# A minibinder against a SnoaL-like domain-containing protein

Our target is a SnoaL-like domain-containing protein: MSYPTKPCFVGSFKGWDDEALKHPVMQYLRNLNTDFCETKVAHSGPHTKWFTQDFEFQAQSGQTLRGEEAWKRLVHTTRFYDKFSMEPLSAFILDTEHGYDGMVYGNIYTNFVEPGDKKYSDNKGINWELRIPRAYRLTFVKDSSGPHGLKISNLVIVGDILGTMAAAVRKGMVSQENAFGF

Our starting design is a 63-residue minibinder: LNLTYDPNLTEEEKEELKEKAYRLWKEFKQAEADGDKAKEDSALTQWIATVITLFGDGAFPSI

This is the structural model for those sequences.
């Protein structure tokens, strides 16, 4: 039996530390996290800054969307949170003919827009209301107009959503009426 | 919330799931008022699953 010989970055991290930032995909993702999650500046711009025109998105439910519709969904799902602090813990990134394929596992730290107890500490010692484990499967393609010459063509988000959904319902942020448009 | 039904659901399935969601929400609120934590958690969990079946996870935080 033989193992793949393609170049592969494999790492364990304590967030965006020096080990994580050795790879251009992780540098890309650090900047995307700032632009989309921490500051939300990306929400007012086109998805094509970071994503290919017709990128595919698969949500945790298995639902798939493409392009601008996928982008609108990603932006819309952040409406319950004031901001995010993403901390990668591990990654596997494979060189491909078209760019990279990657898997990144980590925690998202965030607060609901409705105040709550901040009981989770991130690696920087900042306290948050929520700690949400997530895995992301990403396909990067070469694109000279993108950051680091890359854009994301495929994004899969993997993780449990039940806990955060129940919390949002108990905070009164989601109800039968507003889920069904009443 | 501007939710779109899962396009793979038939009209019959949509109606059955909507009736189920309405019943489960009532059960959740009643259990909450009664202080019955076990029924509250069960009804809420089932309601969430029903909403996800109808609309995907666009109704809830998912990032």
């Amino acid at each position: 039996m033989s193992y793949p010989t393609k170049p592969c970055f494999v790492g364990s991290f304590k967030g965006w530390d020096d080990e994580a930032l050795k790879h251009p995909v992780m540098q890309y993702l650090r900047n995307l996290n700032t632009d989309f999650c921490e500051t939300k500046v990306a929400h007012s711009g086109p998805h094509t800054k970071w994503f290919t025109q017709d990128f595919e998105f698969q949500a945790q439910s298995g639902q798939t969307l493409r392009g601008e519709e996928a982008w609108k969904r990603l932006v819309h799902t952040t409406r319950f949170y004031d901001k995010f602090s993403m901390e990668p813990l591990s990654a596997f990134i494979l060189d491909t003919e078209h760019g990279y394929d990657g898997m990144v596992y980590g925690n998202i730290y965030t607060n609901f827009v409705e105040p709550g107890d901040k009981k989770y500490s991130d690696n920087k010692g900042i306290n948050w209301e929520l700690r949400i484990p997530r895995a992301y499967r990403l396909t990067f393609v070469k694109d000279s107009s993108g950051p680091h010459g890359l854009k994301i063509s495929n994004l899969v988000i993997v993780g449990d959503i039940l806990g955060t959904m129940a919390a949002a319902v108990r905070k009164g942020m989601v109800s039968q009426e507003n889920a069904f448009g009443f | 919330l501007n939710l779109t039904y899962d396009p793979n659901l038939t009209e019959e399935e949509k109606e059955e799931l909507k009736e189920k969601a309405y019943r489960l929400w009532k059960e959740f609120k009643q259990a909450e008022a009664d202080g019955d934590k076990a029924k509250e958690d069960s009804a809420l969990t089932q309601w969430i699953a029903t909403v996800i079946t109808l609309f995907g996870d666009g109704a809830f935080p998912s990032i």

Let's look at the site. The binder's two helices lie against a largely hydrophobic stretch of the target, including Leu162, Met165, Val169 and Phe180, with Arg170 offering a positive charge. The binder's C-terminal tail runs past target Ser61 and Arg79 toward Phe84.

Every structure and outcome here comes from computation, and none has been measured. Each trial mutates the best design so far, which we'll call the baseline.

## The helical face and its neighbors

Trial 1 is T45A, in the second helix, where the threonine rests against target Leu162. With T45A, the binder is predicted to bind much as before, and the baseline stays. Alanine still reaches Leu162, so the hydroxyl probably adds little.

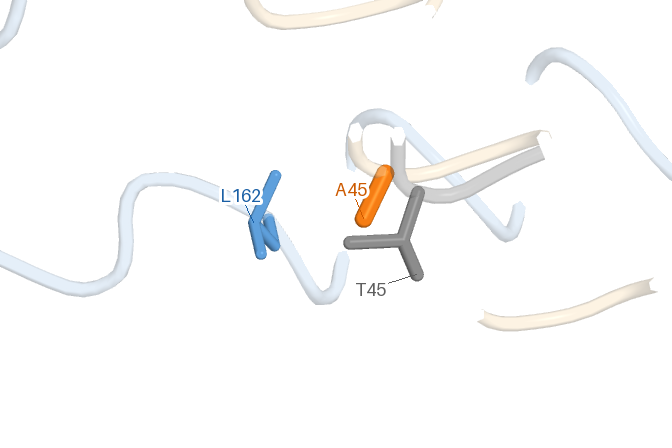
T45A beside target Leu162, with the old side chain in gray, the new one in orange and the target in blue. The close-ups each come from a single predicted structure, whose polar contacts are dashed; the text goes by what most predictions agree on, which may be fewer bonds.

Trial 2 pairs A21L with I48V. Binder Ala21, in the first helix, touches target Phe180, while Ile48, in the second, covers target Leu162, Met165 and Ala166. For this pair, predicted binding suffers badly. Leu21 still meets Phe180, but Val48 loses Ala166, and binder Thr45 leaves Leu162. Valine may underfill its space, or leucine may crowd its own; we can't separate the two.

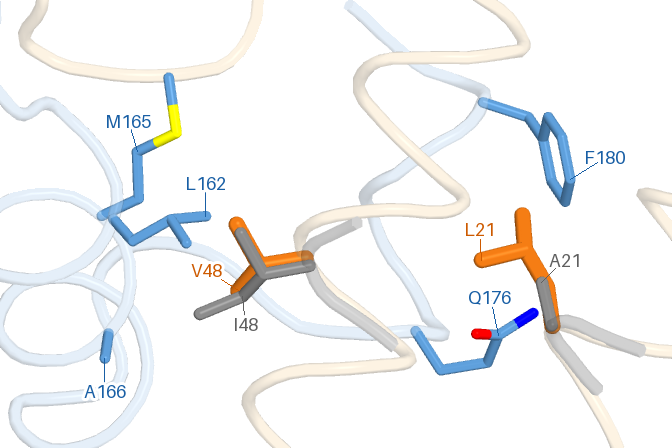
I48V and A21L with target Leu162, Met165, Ala166, Gln176 and Phe180.

Trial 3 combines I48L, at that same isoleucine, with F60L in the tail, where the ring lies on target Met165 and Val174. Were the binder to take on both, the expected result would be weaker binding. Leu48 gives up target Leu162, and Leu60 trades Val174 for target Ile161. Both positions remain hydrophobic, which suggests that shape matters here.

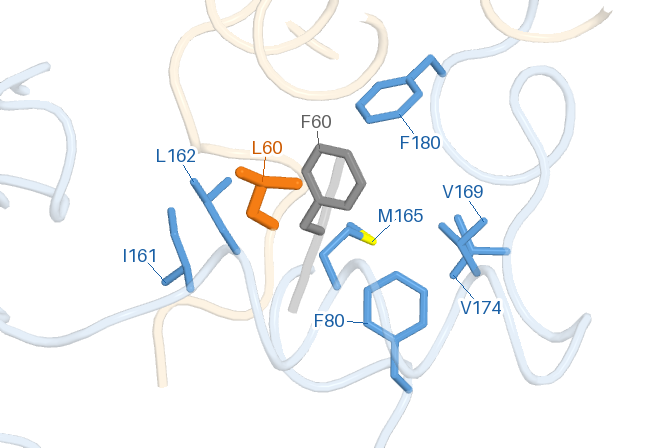
F60L among target residues including Ile161, Met165 and Val174.

Trial 4 tries F60L again, now with L44V. Binder Leu44 spans target Ala166, Val169 and Arg170. This form of the binder is modelled to grip less tightly. The shorter Val44 keeps only Val169, and Leu60 makes the same trade as before. The shared F60L is a natural suspect, although we never see it alone.

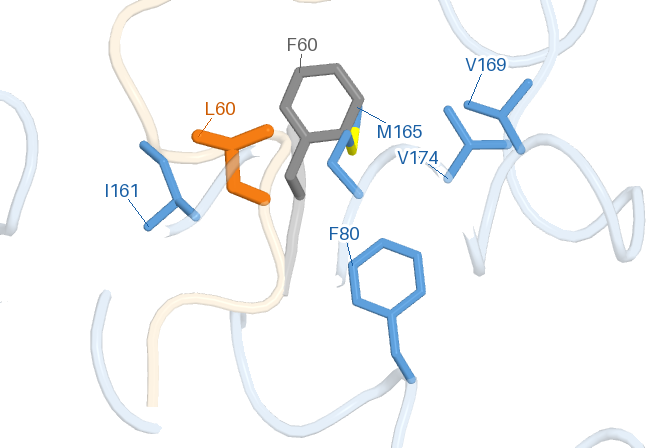
F60L with target Phe80, Ile161, Met165, Val169 and Val174.

Trial 5 brings L1Y and L44W. The binder's first residue only grazes target His76, while Leu44 sits on the patch we just saw. Grafting these onto the baseline greatly loosens its predicted grip. No reliable bound arrangement emerges, so we have no new contacts to read. Tryptophan may be too bulky against the target helix, though the tyrosine could contribute.

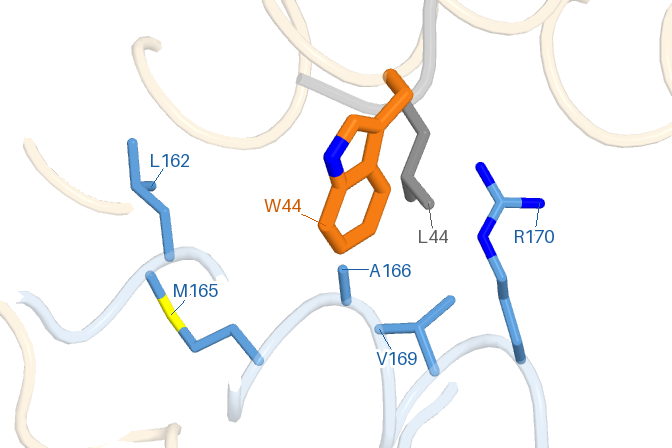
L44W with target Leu162, Met165, Ala166, Val169 and Arg170.

## Around target Phe180, and the binder's termini

Trial 6 changes two aromatics in the second helix, W47Y and F55W. Trp47 lies along target Val174, Ser175, Gln176 and Ala179, hydrogen bonding to Gln176, and Phe55 meets target Phe180. With both mutations, the prediction is that the binder may well bind just as before. Tyr47 only brushes the target, whereas Trp55 spreads over target Ala179, Phe180 and Gly181, and binder Leu3 and Tyr5 gain contacts. Gains may be offsetting losses.

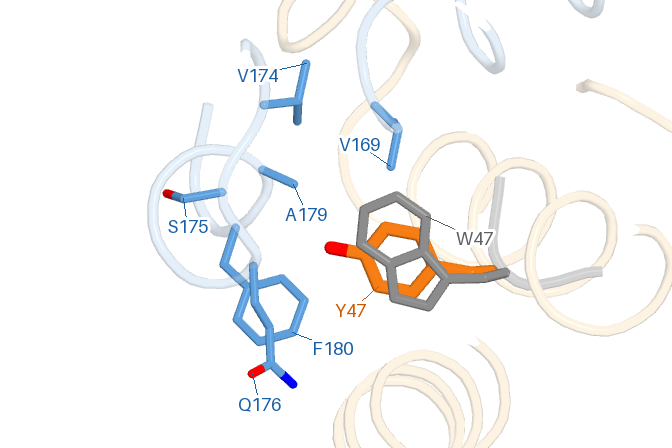
W47Y with target residues including Val174, Ser175, Gln176 and Ala179.

Trial 7 alters both ends, with L1I and I63F. Leu1 skims target His76; Ile63 touches target Phe36 and Phe84, and its backbone hydrogen bonds to target Arg134. As for computed binding, it is essentially unaffected. Ile1 finds no lasting contact. Phe63 keeps the old partners and adds target Cys37, Leu74, Thr77, Thr78, Ile108 and Ile157. The contacts don't explain why all that packing brings no benefit.

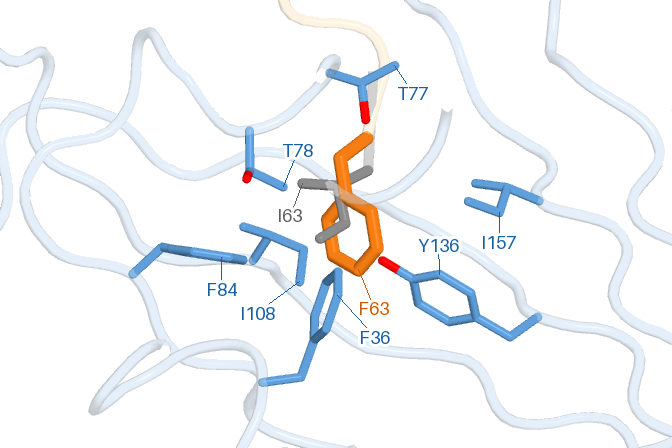
I63F among target residues including Phe36, Phe84, Ile108 and Ile157.

Trial 8 is A21P, at the alanine facing target Phe180. Were the binder to adopt it, we would expect a loss of binding strength. Proline still touches Phe180, but binder Lys18 lets go of that ring, and binder Trp47 loses its packing and hydrogen bond with target Gln176. Proline lacks the backbone hydrogen that a helix relies on, so it probably distorts the first helix.

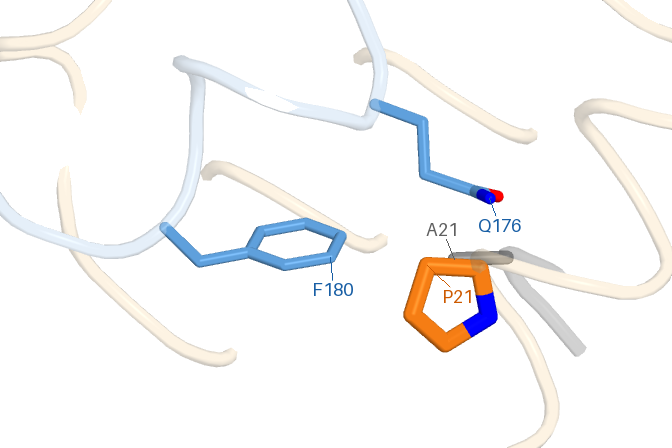
A21P beside target Gln176 and Phe180.

Trial 9 is L1A, trimming the leucine near target His76. The L1A form is predicted to grip about as tightly as the baseline. Alanine makes no steady contact, and this terminal side chain seems to contribute little.

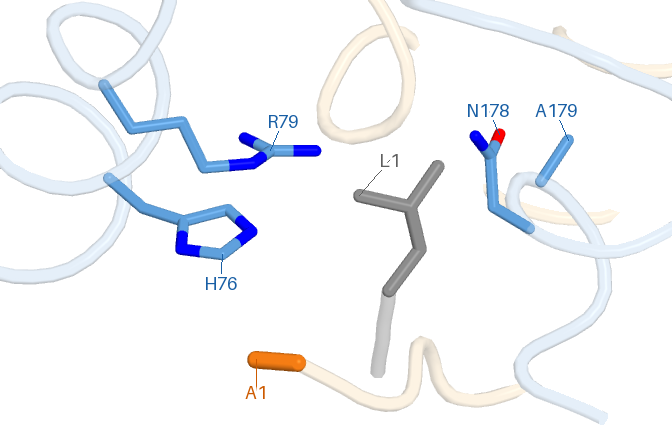
L1A with target His76, Arg79, Asn178 and Ala179.

## The charges at target Arg170

Trial 10 is D41N, in the second helix, where the aspartate forms a salt bridge with target Arg170. Grafting it onto the baseline leaves the modelled grip about the same, so we still hold the starting design. Asparagine hydrogen bonds to Arg170, and with binder Glu40 also there to pair with the arginine, this charge appears dispensable.

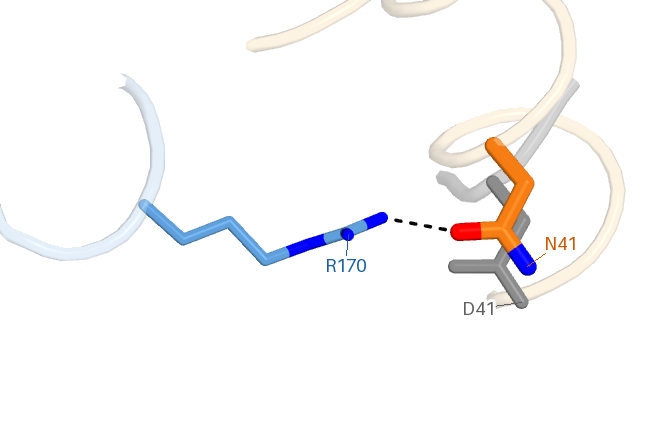
D41N beside target Arg170.

## The tail and the helices behind it

Trial 11 makes two tail mutations, A59P and I63N. Binder Ala59 hardly reaches target Arg79, Phe80 and Val174, and Ile63 sits against target Phe36 and Phe84. With this pair, the binder is predicted to bind more avidly, and both mutations enter the baseline.

Pro59 now rests on target Ala179. Asn63 keeps the backbone bond to target Arg134, touches target Thr78 and hydrogen bonds to the backbone of target Leu74. Between them, binder Ser62 gains a hydrogen bond to target Gln60 and contact with Thr77. Proline may stiffen the tail while asparagine supplies a polar anchor, but neither can take the credit alone.

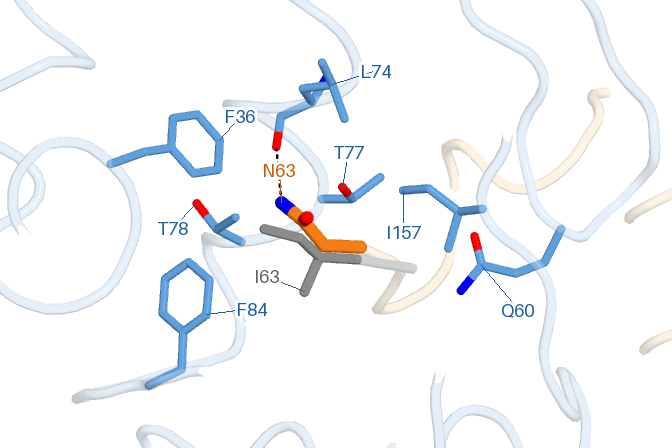
I63N among target residues including Gln60, Leu74, Thr77 and Thr78.

Trial 12 combines F28T and I48L. Phe28, in the first helix, leans on target Val169, and Ile48 covers target Leu162, Met165 and Ala166. Here, computed binding suffers severely, and the binder cannot be placed with any confidence. Disturbing two hydrophobic supports together may be too much. I48L did allow a bound structure in trial 3, which casts suspicion on the small, polar threonine, but both the partner mutation and the baseline differ.

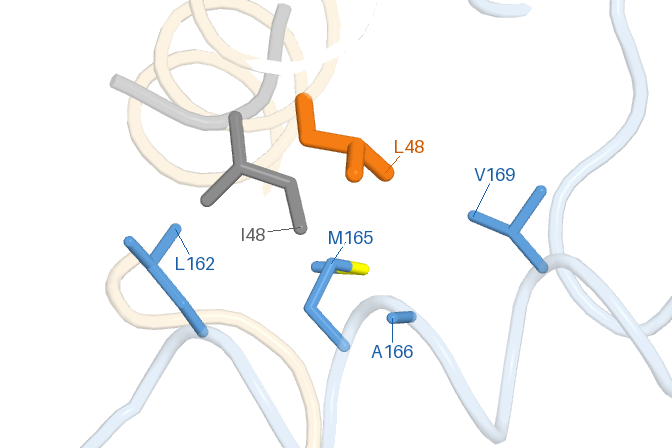
I48L with target Leu162, Met165, Ala166 and Val169.

Trial 13 is D57L, near the start of the tail, where the aspartate touches target Ser61 and forms a salt bridge with target Arg73. Were the binder to take this on, the predicted result would be a large loss of binding. Leucine contacts target Ala59 and holds Arg73 only through a backbone hydrogen bond. Further along, binder Gly58 loses its bond to target Arg79, and binder Pro61 leaves target Phe112 and Ala168. The aspartate's polar interactions probably help position the whole tail.

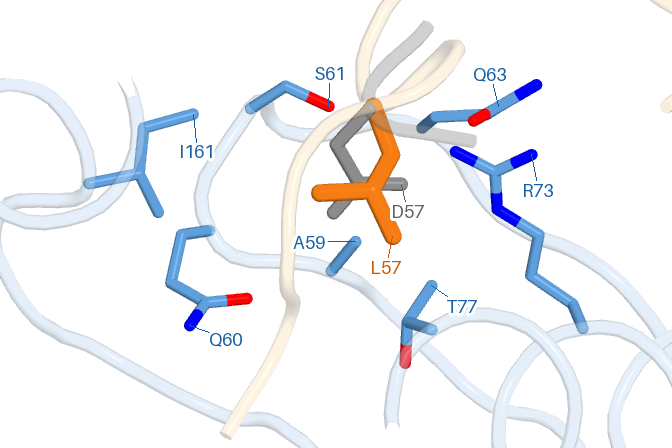
D57L with target residues including Ala59, Ser61 and Arg73.

Trial 14 pairs Y22Q with S62D. Tyr22, in the first helix, lies against target Gln176; Ser62 hydrogen bonds to target Gln60 and touches Thr77. This form is expected to grip less tightly, so the baseline stands. Gln22 scarcely reaches Gln176. Asp62 gains a salt bridge with target Arg134 and backbone bonds with Thr77, but loses Gln60. The lost aromatic packing, or the cost of stripping water from a charge, may outweigh the new bonds.

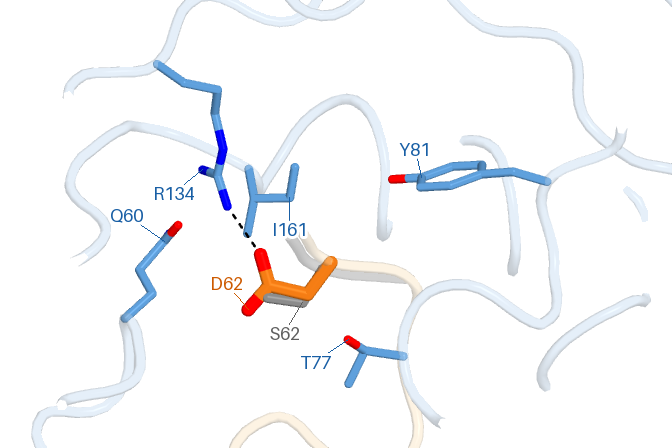
S62D with target Gln60, Thr77, Tyr81, Arg134 and Ile161.

Trial 15 is T50I, at a second-helix position with no lasting target contact. Grafting it onto the baseline improves the predicted grip, and we keep it. Isoleucine makes no steady contact either; elsewhere, binder Leu3 gains target Leu162, and binder Asn63 loses target Thr78. These shifts don't clearly explain the result. Isoleucine suits a helix better than threonine does, so it may steady the binder's own fold.

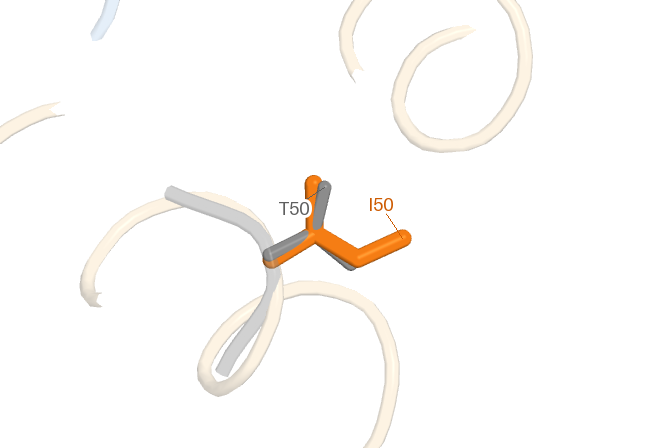
T50I, with no target residue close enough to be drawn.

## The whole interface

Our best design carries T50I, A59P and I63N. It is predicted to bind far better than the start, with a confidently modelled interface.

Here is its sequence: LNLTYDPNLTEEEKEELKEKAYRLWKEFKQAEADGDKAKEDSALTQWIAIVITLFGDGPFPSN

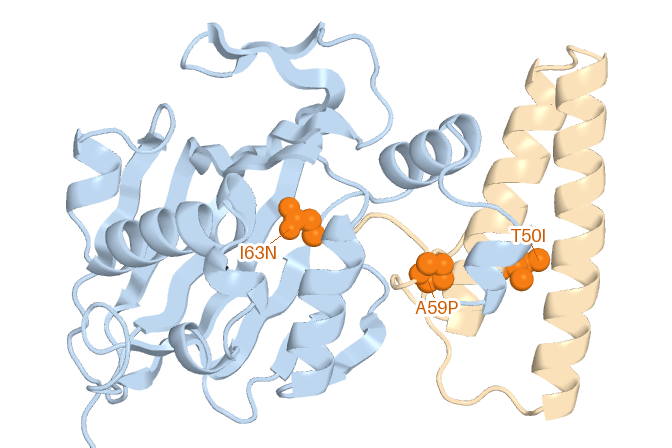
The final complex, with the target in pale blue, the binder in pale orange and the side chains that differ from the start as orange spheres.

So what does this target want? The predictions favor closely fitted hydrophobic side chains against the target stretch from Leu162 to Val174: on the binder, phenylalanine at 28 and 60, leucine at 44 and isoleucine at 48. Every trial that changes these weakens predicted binding, although all involve paired mutations. Around target Gln176 and Phe180, they favor keeping binder Ala21, and accept either aromatic pairing tried at 47 and 55. Binder positions 1, 41 and 45 look more forgiving.

In the binder's tail, the predictions favor aspartate at 57, proline at 59 together with asparagine at 63, and probably serine at 62. Away from the contact surface, they favor isoleucine at 50. They argue against proline at 21, against replacing Asp57 with a greasy side chain, and against shrinking, enlarging or reshaping the central hydrophobic residues.